# Nanobody substitutions against a bacterial DUF1330 domain-containing protein

The nanobody covered a mostly helical surface of a bacterial DUF1330 domain-containing protein. Two helical stretches and a short piece of strand made up the site, where hydrophobic side chains lay among charged and polar ones. All structures and binding outcomes described here were computed rather than measured.

Target sequence: MVFITNLIYINPGQEQVFDEFEKIAIPIMSKYKGKMLARIRPGKDAFIEQSIESPYEIHLGEFESEEDFNAFLKDDERKQFLHLKEKAIRSTVLVTGRRAGI

Starting nanobody: EVQLVESGGGLVQPGRSLTLSCAASGFTVSDYLVGWYRQAPGKQRELVAAIFSEYISYADSVKGRFTISRDNAKNSIYLQMNSLRPEDTALYYCARRNGKGWKYDQVWGQGTQVTVSS

Structure prediction before any mutation:
């Protein structure tokens, strides 16, 4: 089980292109046993303490394995629409990890 | 019932053109990501072209030769294939993504054969 945390920073004015890319890309996660646990667009009051730039969105996701996550990134449909991602997304901070014992 | 019916395939010589059609029923094509896939013998199925909202994509191997279009009045999508090559030989499928939520699913047509040979 691989957990994904993704902080997403978009190019100014590209909110619609970002939304359309996410409509294409997010469902593809389930093709590779992935799941969107949370998709957060934080408001101005969301940060109690902050030492990072405010991301446009924060995504929490999971995949059953790293191989599944890598297959998601290489999906043909996702790849063919990557020009939308490149137009809309300025940068991301992507963290992967394993579920801690609970 | 959701259905996709492909037509327009055939045997053609290299350099010639074909137009594939995909007639949809049970849903409105403009509300979904709809595309053309192909599968050559012994190869994996690949996405050739897709249309979603105002956005269009093409596989690198067909850019400049193939054109996808959508006719909302006829609830259909088309693939204009120009300058056909033997490597374009494949079974061509029309497919629709499930348009709701973040769960992936597809509806497929039966396919139409395109054979490009001398």
């Amino acid at each position: 089980m691989v957990f994904i945390t993704n902080l997403i920073y978009i190019n100014p004015g590209q909110e619609q292109v970002f939304d359309e890319f996410e409509k294409i890309a997010i469902p593809i996660m389930s093709k590779y046993k992935g799941k969107m646990l949370a998709r957060i667009r934080p408001g101005k009051d969301a940060f109690i303490e902050q030492s990072i730039e405010s991301p446009y969105e924060i995504h929490l996701g999971e995949f059953e394995s790293e191989e599944d996550f890598n297959a998601f990134l290489k999906d043909d449909e996702r790849k063919q629409f990557l020009h939308l991602k490149e137009k809309a997304i300025r940068s991301t901070v992507l963290v992967t990890g394993r579920r801690a014992g609970i | 019932e959701v259905q996709l019916v492909e037509s327009g395939g055939g045997l053609v010589q290299p350099g010639r053109s074909l137009t594939l059609s995909c007639a949809a029923s049970g849903f409105t094509v403009s509300d979904y990501l709809v595309g053309w896939y192909r599968q050559a013998p012994g190869k994996q199925r690949e996405l050739v072209a897709a249309i979603f909202s105002e956005y269009i994509s093409y596989a690198d191997s067909v850019k400049g030769r193939f054109t996808i279009s959508r006719d909302n009045a006829k609830n259909s999508i088309y693939l204009q294939m120009n300058s056909l090559r033997p490597e374009d030989t494949a079974l061509y499928y029309c497919a629709r993504r499930n348009g709701k939520g973040w769960k992936y699913d597809q509806v497929w047509g039966q396919g139409t054969q395109v054979t490009v040979s001398s």

Numbering runs sequentially along each chain and follows no antibody scheme. Each mutant was built on and compared with the template, meaning the best design up to that point. All substitutions were in the binder.

## Y104→I

The predicted effect of Y104→I on binding was strongly negative. This CDR3 tyrosine had rested against target P27, I28 and K31, with backbone hydrogen bonds to P27 and S30 and a side-chain hydrogen bond to E77. The mutant could not be placed reliably on the target. Isoleucine lacks the reach and the hydroxyl with which tyrosine linked the two helical stretches, a plausible cause.

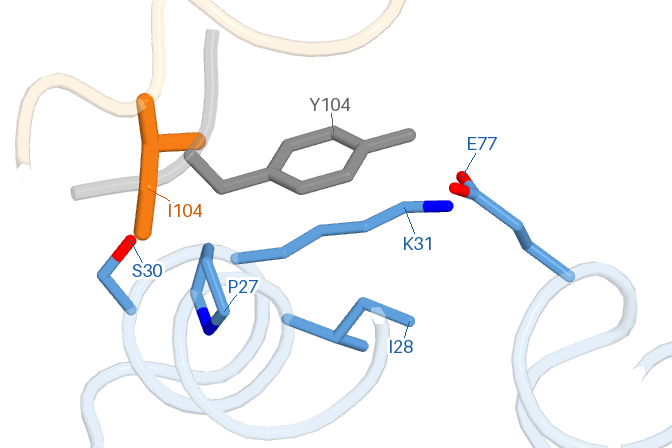
Y104→I laid onto the template's pose, with the old side chain gray, the new one orange, and target P27, I28, S30, K31 and E77 blue. Each close-up shows one of several predicted models, with close polar atoms joined by dashes; some don't hold up in repeat predictions, and the text doesn't count them.

## S57→L

By the model's reckoning, the S57→L mutant was a much weaker binder than the template. In CDR2, the serine had hydrogen-bonded to target Q80 and sat against Q80 and F81. No trustworthy pose emerged with leucine, which cannot make that bond and may have been too bulky so close to the helix.

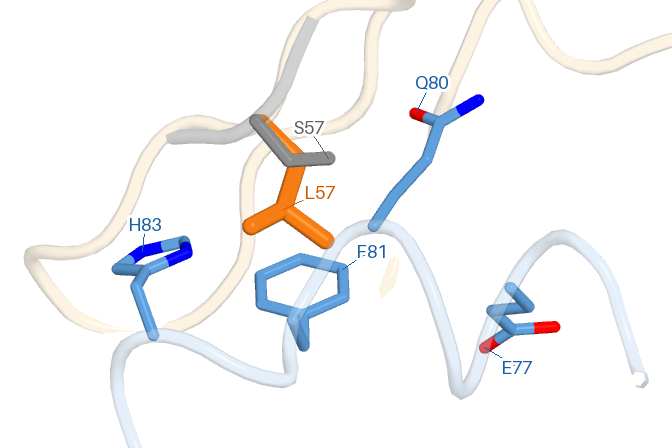
S57→L laid onto the template's pose, beside target E77, Q80, F81 and H83.

## G101→F

G101→F was predicted to preserve affinity, and the template was kept. Glycine and phenylalanine alike only grazed target P27 from this CDR3 position. Binder R97 gained a contact with P27, but the added ring apparently found little surface to cover.

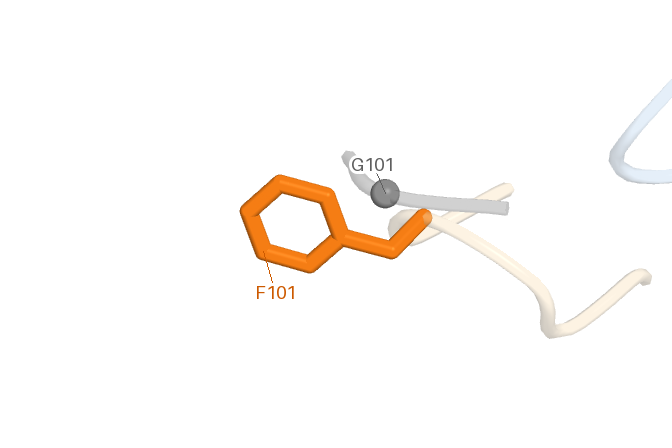
G101→F, with no target residue close enough to be drawn.

## L33→W and Y55→K

The binder with L33→W and Y55→K was a far weaker predicted hit than the template. L33 in CDR1 had touched target I24 and F81, while Y55 in CDR2 had lain against target E20 and L84. The mutant's placement was uncertain. Tryptophan may have crowded the hydrophobic patch, but this pair could not separate the two substitutions.

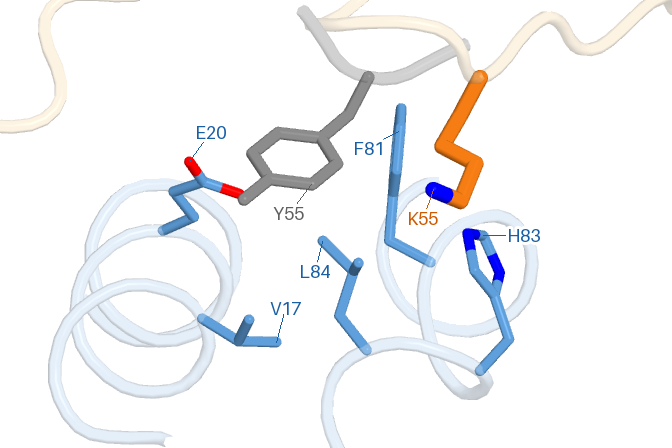
Y55→K with target V17, E20, F81, H83 and L84.

## Y55→H and R97→W

Together, Y55→H and R97→W had a negative effect on modelled binding. Y55 had contacted target E20 and L84, and R97 in CDR3 had formed a salt bridge with target E77 and a hydrogen bond to the backbone of target I24. No dependable pose was found. Losing the charge pair could explain the decline, although the histidine may also have contributed.

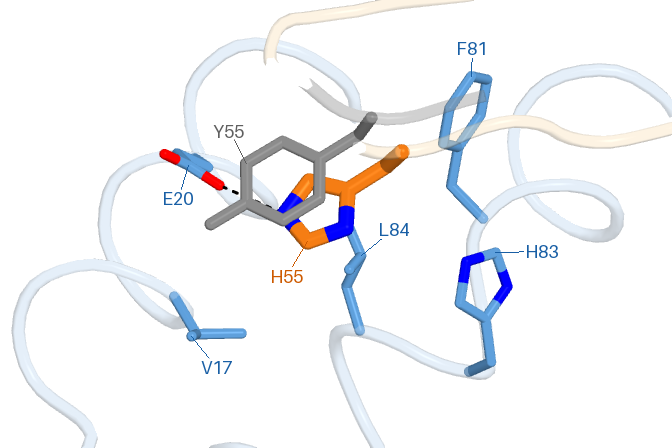
Y55→H with target V17, E20, F81, H83 and L84.

## S57→G

The model rated the S57→G mutant a stronger binder, and it became the template. Glycine gave up serine's hydrogen bond to target Q80 and only skimmed Q80, F81 and H83. Binder L33 also lost contact with target F81, but the backbone of binder I56 gained a hydrogen bond to target H83. Removing the side chain probably let CDR2 settle better against the helix.

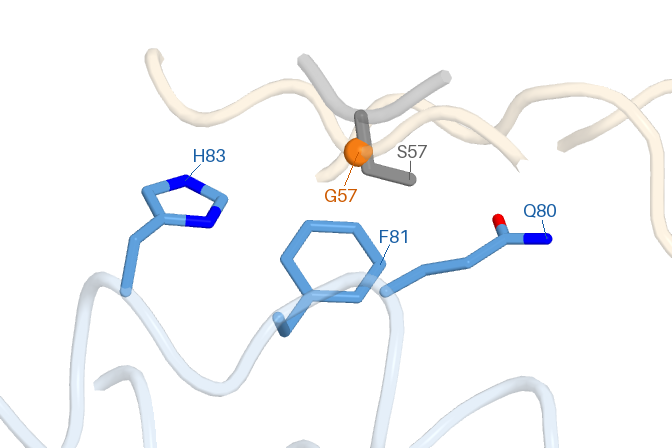
S57→G with target Q80, F81 and H83.

## K103→Y

Compared with the template, K103→Y was expected to leave affinity about the same, and it was not retained. Both side chains made only glancing contact with target P27 and S30. This CDR3 position seemed too peripheral for an exchange of charge for a ring to matter.

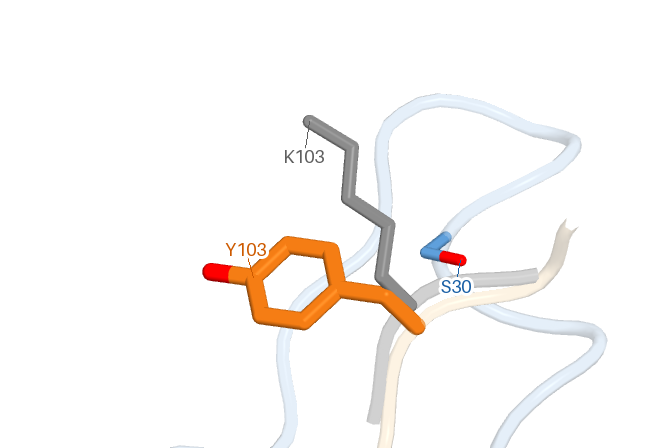
K103→Y with target S30.

## S53→M and G57→Y

With S53→M and G57→Y, the binder was computed to be a much weaker hit than the template. Both CDR2 residues had lain just within reach of the target, S53 near its E20 and G57 near its Q80, F81 and H83. The mutant had no well-defined pose. Added bulk may have displaced the loop, though neither substitution could be singled out.

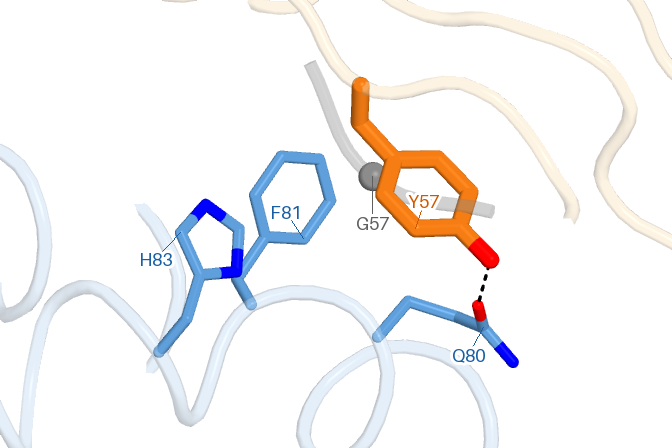
G57→Y with target Q80, F81 and H83.

## G99→I

The effect of G99→I on predicted binding was positive, and it joined S57→G in the template. The CDR3 glycine had made no consistent contact, whereas isoleucine leaned on target K23, presumably along the lysine's hydrocarbon stem. Binder L33, L47 and F52 gained contacts with target F81, D76 and E20, respectively, while binder R97 lost one with target P27. Part of the benefit may therefore have come from a better overall fit.

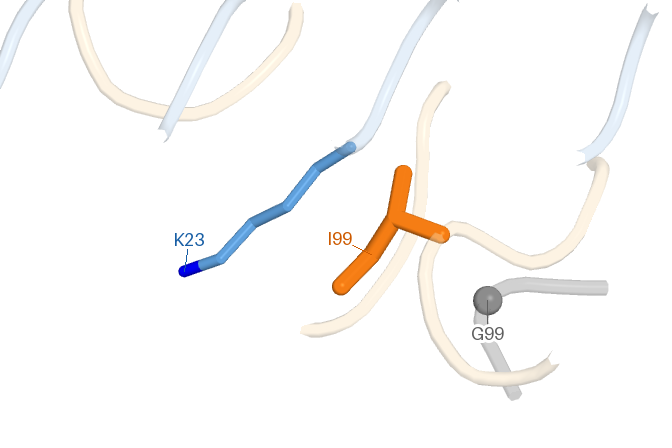
G99→I with target K23.

## R97→K

In the model, the R97→K mutant bound far more weakly than the template. Arginine had hydrogen-bonded to the backbone of target K23 and I24 while forming a salt bridge with E77. Lysine kept the salt bridge but neither hydrogen bond. Binder Y37 picked up a hydrogen bond to target E77, yet binder L47 and I56 lost their backbone bonds to target Q80 and H83. Charge alone seemed insufficient, probably because arginine's branched head could serve both helices at once.

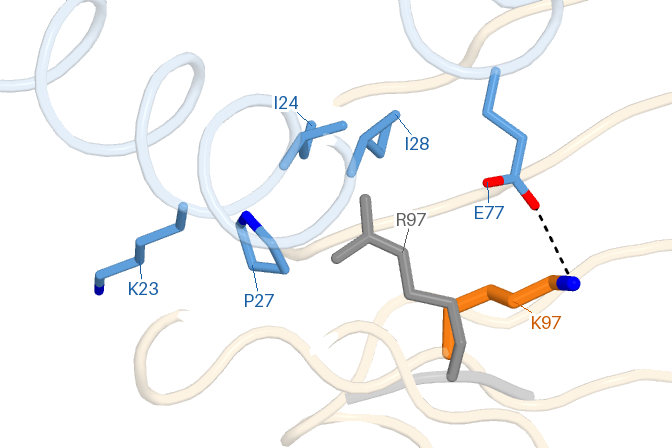
R97→K with target K23, I24, P27, I28 and E77.

## Y55→F and G57→S

Y55→F with G57→S was predicted to reduce affinity relative to the template. Phenylalanine kept tyrosine's contacts with target E20 and L84, but not with F81. Serine restored its hydrogen bond to target Q80, while the bond from binder I56 to target H83 disappeared. That reversed the exchange seen with S57→G, which suggested a role for serine without excluding one for phenylalanine.

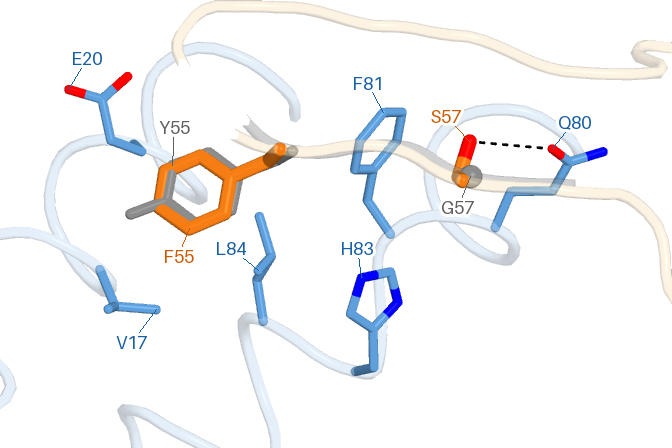
Y55→F and G57→S with target V17, E20, Q80, F81, H83 and L84.

## R97→E

The binder carrying R97→E was modelled as a far weaker hit than the template. Arginine's salt bridge to target E77 and its bonds to the K23 and I24 backbone gave way to a negative charge near E77, which was likely repulsive. Binder Y104 also lost its hydrogen bond to target E77, and binder I99 came away from target K23.

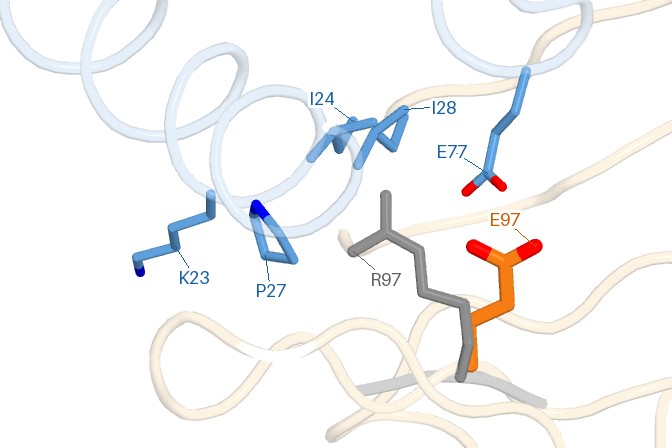
R97→E with target K23, I24, P27, I28 and E77.

## G57→Y

On its own, G57→Y had a negative effect on computed binding. Tyrosine pressed against target Q80 and F81, which glycine had merely brushed, and binder W102 reached target M36. However, binder L33 and L47 both lost contact with target E77, and L47 with D76. The ring seemed to gain its contacts at the expense of the surrounding fit.

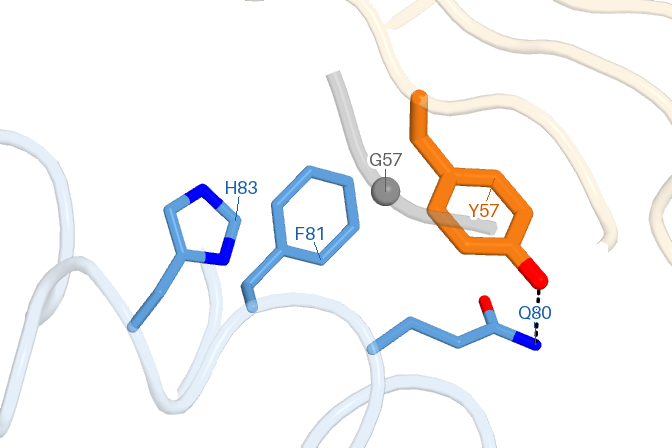
G57→Y with target Q80, F81 and H83.

## A50→I

The model judged the A50→I mutant a weaker binder than the template. This CDR2 alanine had touched only target F81, and isoleucine added E77 and Q80. Binder Y58 gained a backbone hydrogen bond to target Q80, but binder L47 and I56 lost theirs to Q80 and H83. The larger, branched side chain probably shifted the binder against the helix.

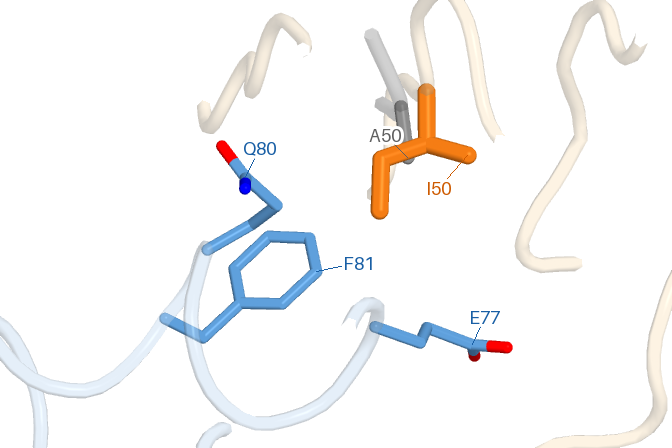
A50→I with target E77, Q80 and F81.

## Y104→I with G57 and I99 in place

On the updated template, Y104→I was predicted to reduce affinity sharply. Isoleucine retained the contacts with target P27, I28 and K31 and the backbone bond to S30, and binder K103 gained contact with S30. The hydrogen bond to target E77 was gone, which suggested that hydrophobic contact could not replace the reach of tyrosine's hydroxyl.

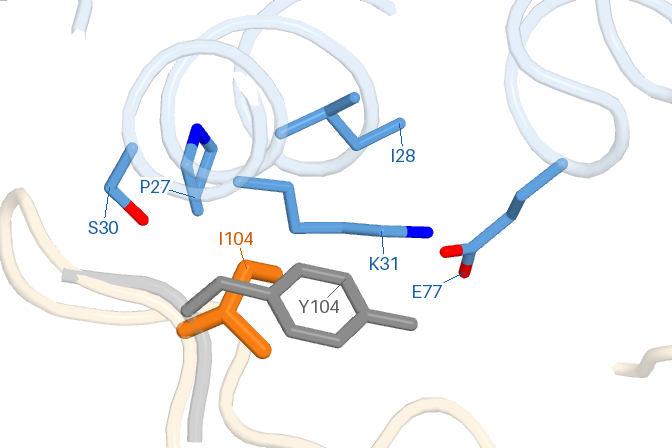
Y104→I with target P27, I28, S30, K31 and E77.

## Y55→K

The binder with Y55→K was a comparable predicted hit to the template, which stayed unchanged. Lysine covered target E20, F81 and L84 as tyrosine had, and added a salt bridge to E20, while binder L47 lost contact with target D76. Its long stem apparently stood in for the ring. This tolerance pointed to L33→W as the likelier problem in the earlier pair, although the templates differed.

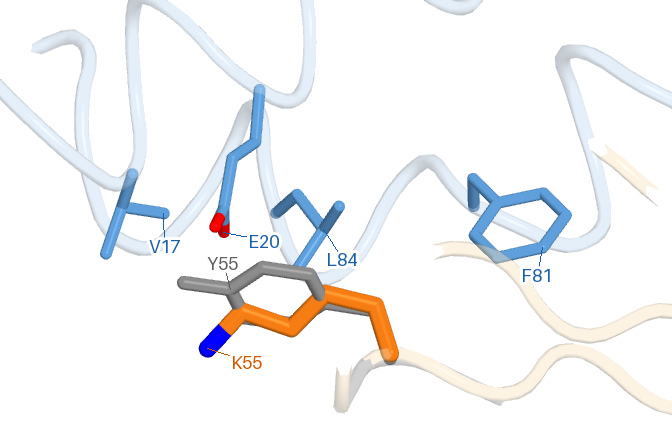
Y55→K with target V17, E20, F81 and L84.

## I51→L

The modelled effect of I51→L on binding was neutral, and it was not carried forward. Either isomer at this CDR2 position scarcely reached target F81, so the exchange probably altered little at the interface. Binder L47 lost its contact with target D76 at no evident cost.

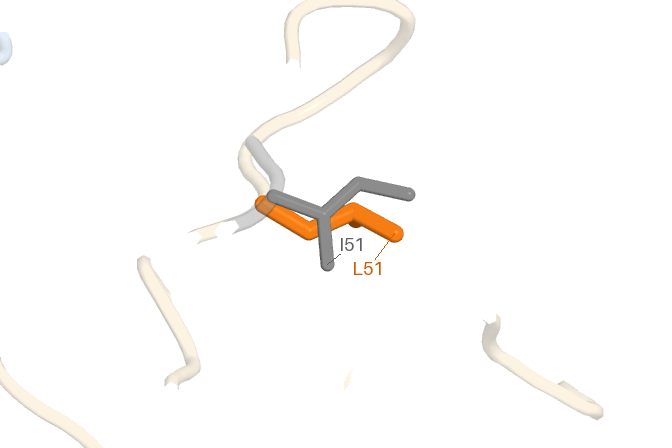
I51→L, with no target residue close enough to be drawn.

## I56→Q and K103→P

By the model's estimate, the mutant with I56→Q and K103→P was a stronger binder, and both substitutions entered the template. Glutamine kept the backbone bond to target H83. Proline grazed target S30, where lysine had grazed P27 and S30. The clearest change was at binder W102, which gained contacts with target I26, P27 and M29, although binder R97 lost its bond to target K23 and binder L47 its contact with target D76. Proline may have stiffened CDR3 in a shape that seated the tryptophan, but neither substitution was tested alone.

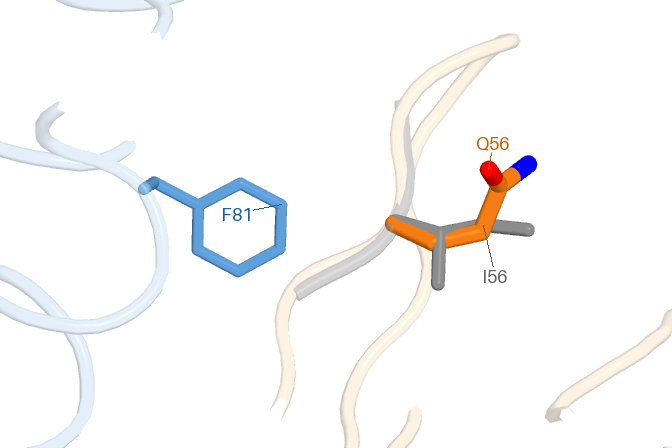
I56→Q with target F81.

## L33→S and G57→S

L33→S with G57→S was predicted to reduce affinity greatly compared with the template. Leucine had contacted target I24, E77 and F81, whereas S33 hardly reached the first two. S57 again hydrogen-bonded to target Q80, and binder Y55 and Y104 lost packing against target F81 and E77, respectively. A gap in the hydrophobic centre may have added to the cost of serine at position 57.

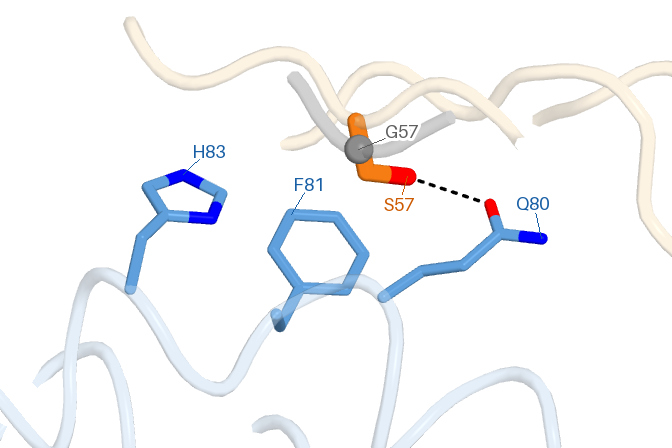
G57→S with target Q80, F81 and H83.

## The design with I56→Q, S57→G, G99→I and K103→P

The best design overall carried these four substitutions and was predicted to bind far better than the starting nanobody.

Final sequence: EVQLVESGGGLVQPGRSLTLSCAASGFTVSDYLVGWYRQAPGKQRELVAAIFSEYQGYADSVKGRFTISRDNAKNSIYLQMNSLRPEDTALYYCARRNIKGWPYDQVWGQGTQVTVSS

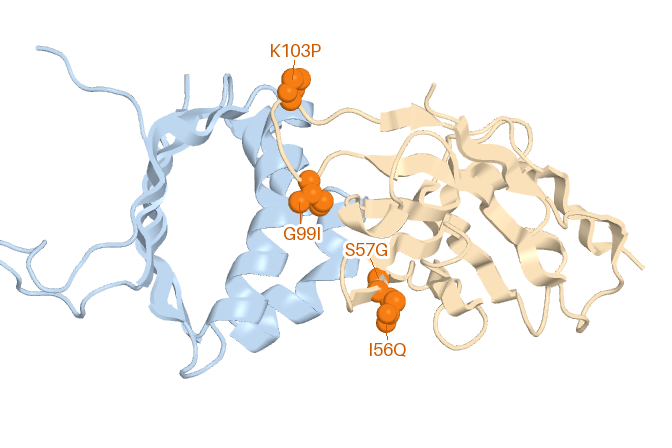
The whole final complex, with the target pale blue, the binder pale orange, and side chains that differ from the start as orange spheres.

The predictions favored a binder that tied the target's two helical stretches together. Arginine at binder position 97 linked target E77 to the I24 backbone, and tyrosine at 104 linked E77 to the surface around target P27, I28 and K31. Leucine at binder position 33 spanned target I24 and F81, although it was only ever replaced alongside another substitution. Around this core, binder F52 and I99 met target K23, binder W102 covered target I26, P27 and M29, and framework L47 held target E77 and Q80.

Opposite target Q80, F81 and H83, the predictions favored small binder residues, alanine at 50 and glycine at 57, with hydrogen bonds supplied by the nearby backbone. Binder position 55 accepted tyrosine or lysine, Q56 and P103 were favored as a pair, and aromatic rings at 101 or 103 added nothing evident. The changes to avoid, on this computed evidence, were extra bulk at 50 or 57, loss of the tyrosine at 104, and replacement of R97, even by another positive residue.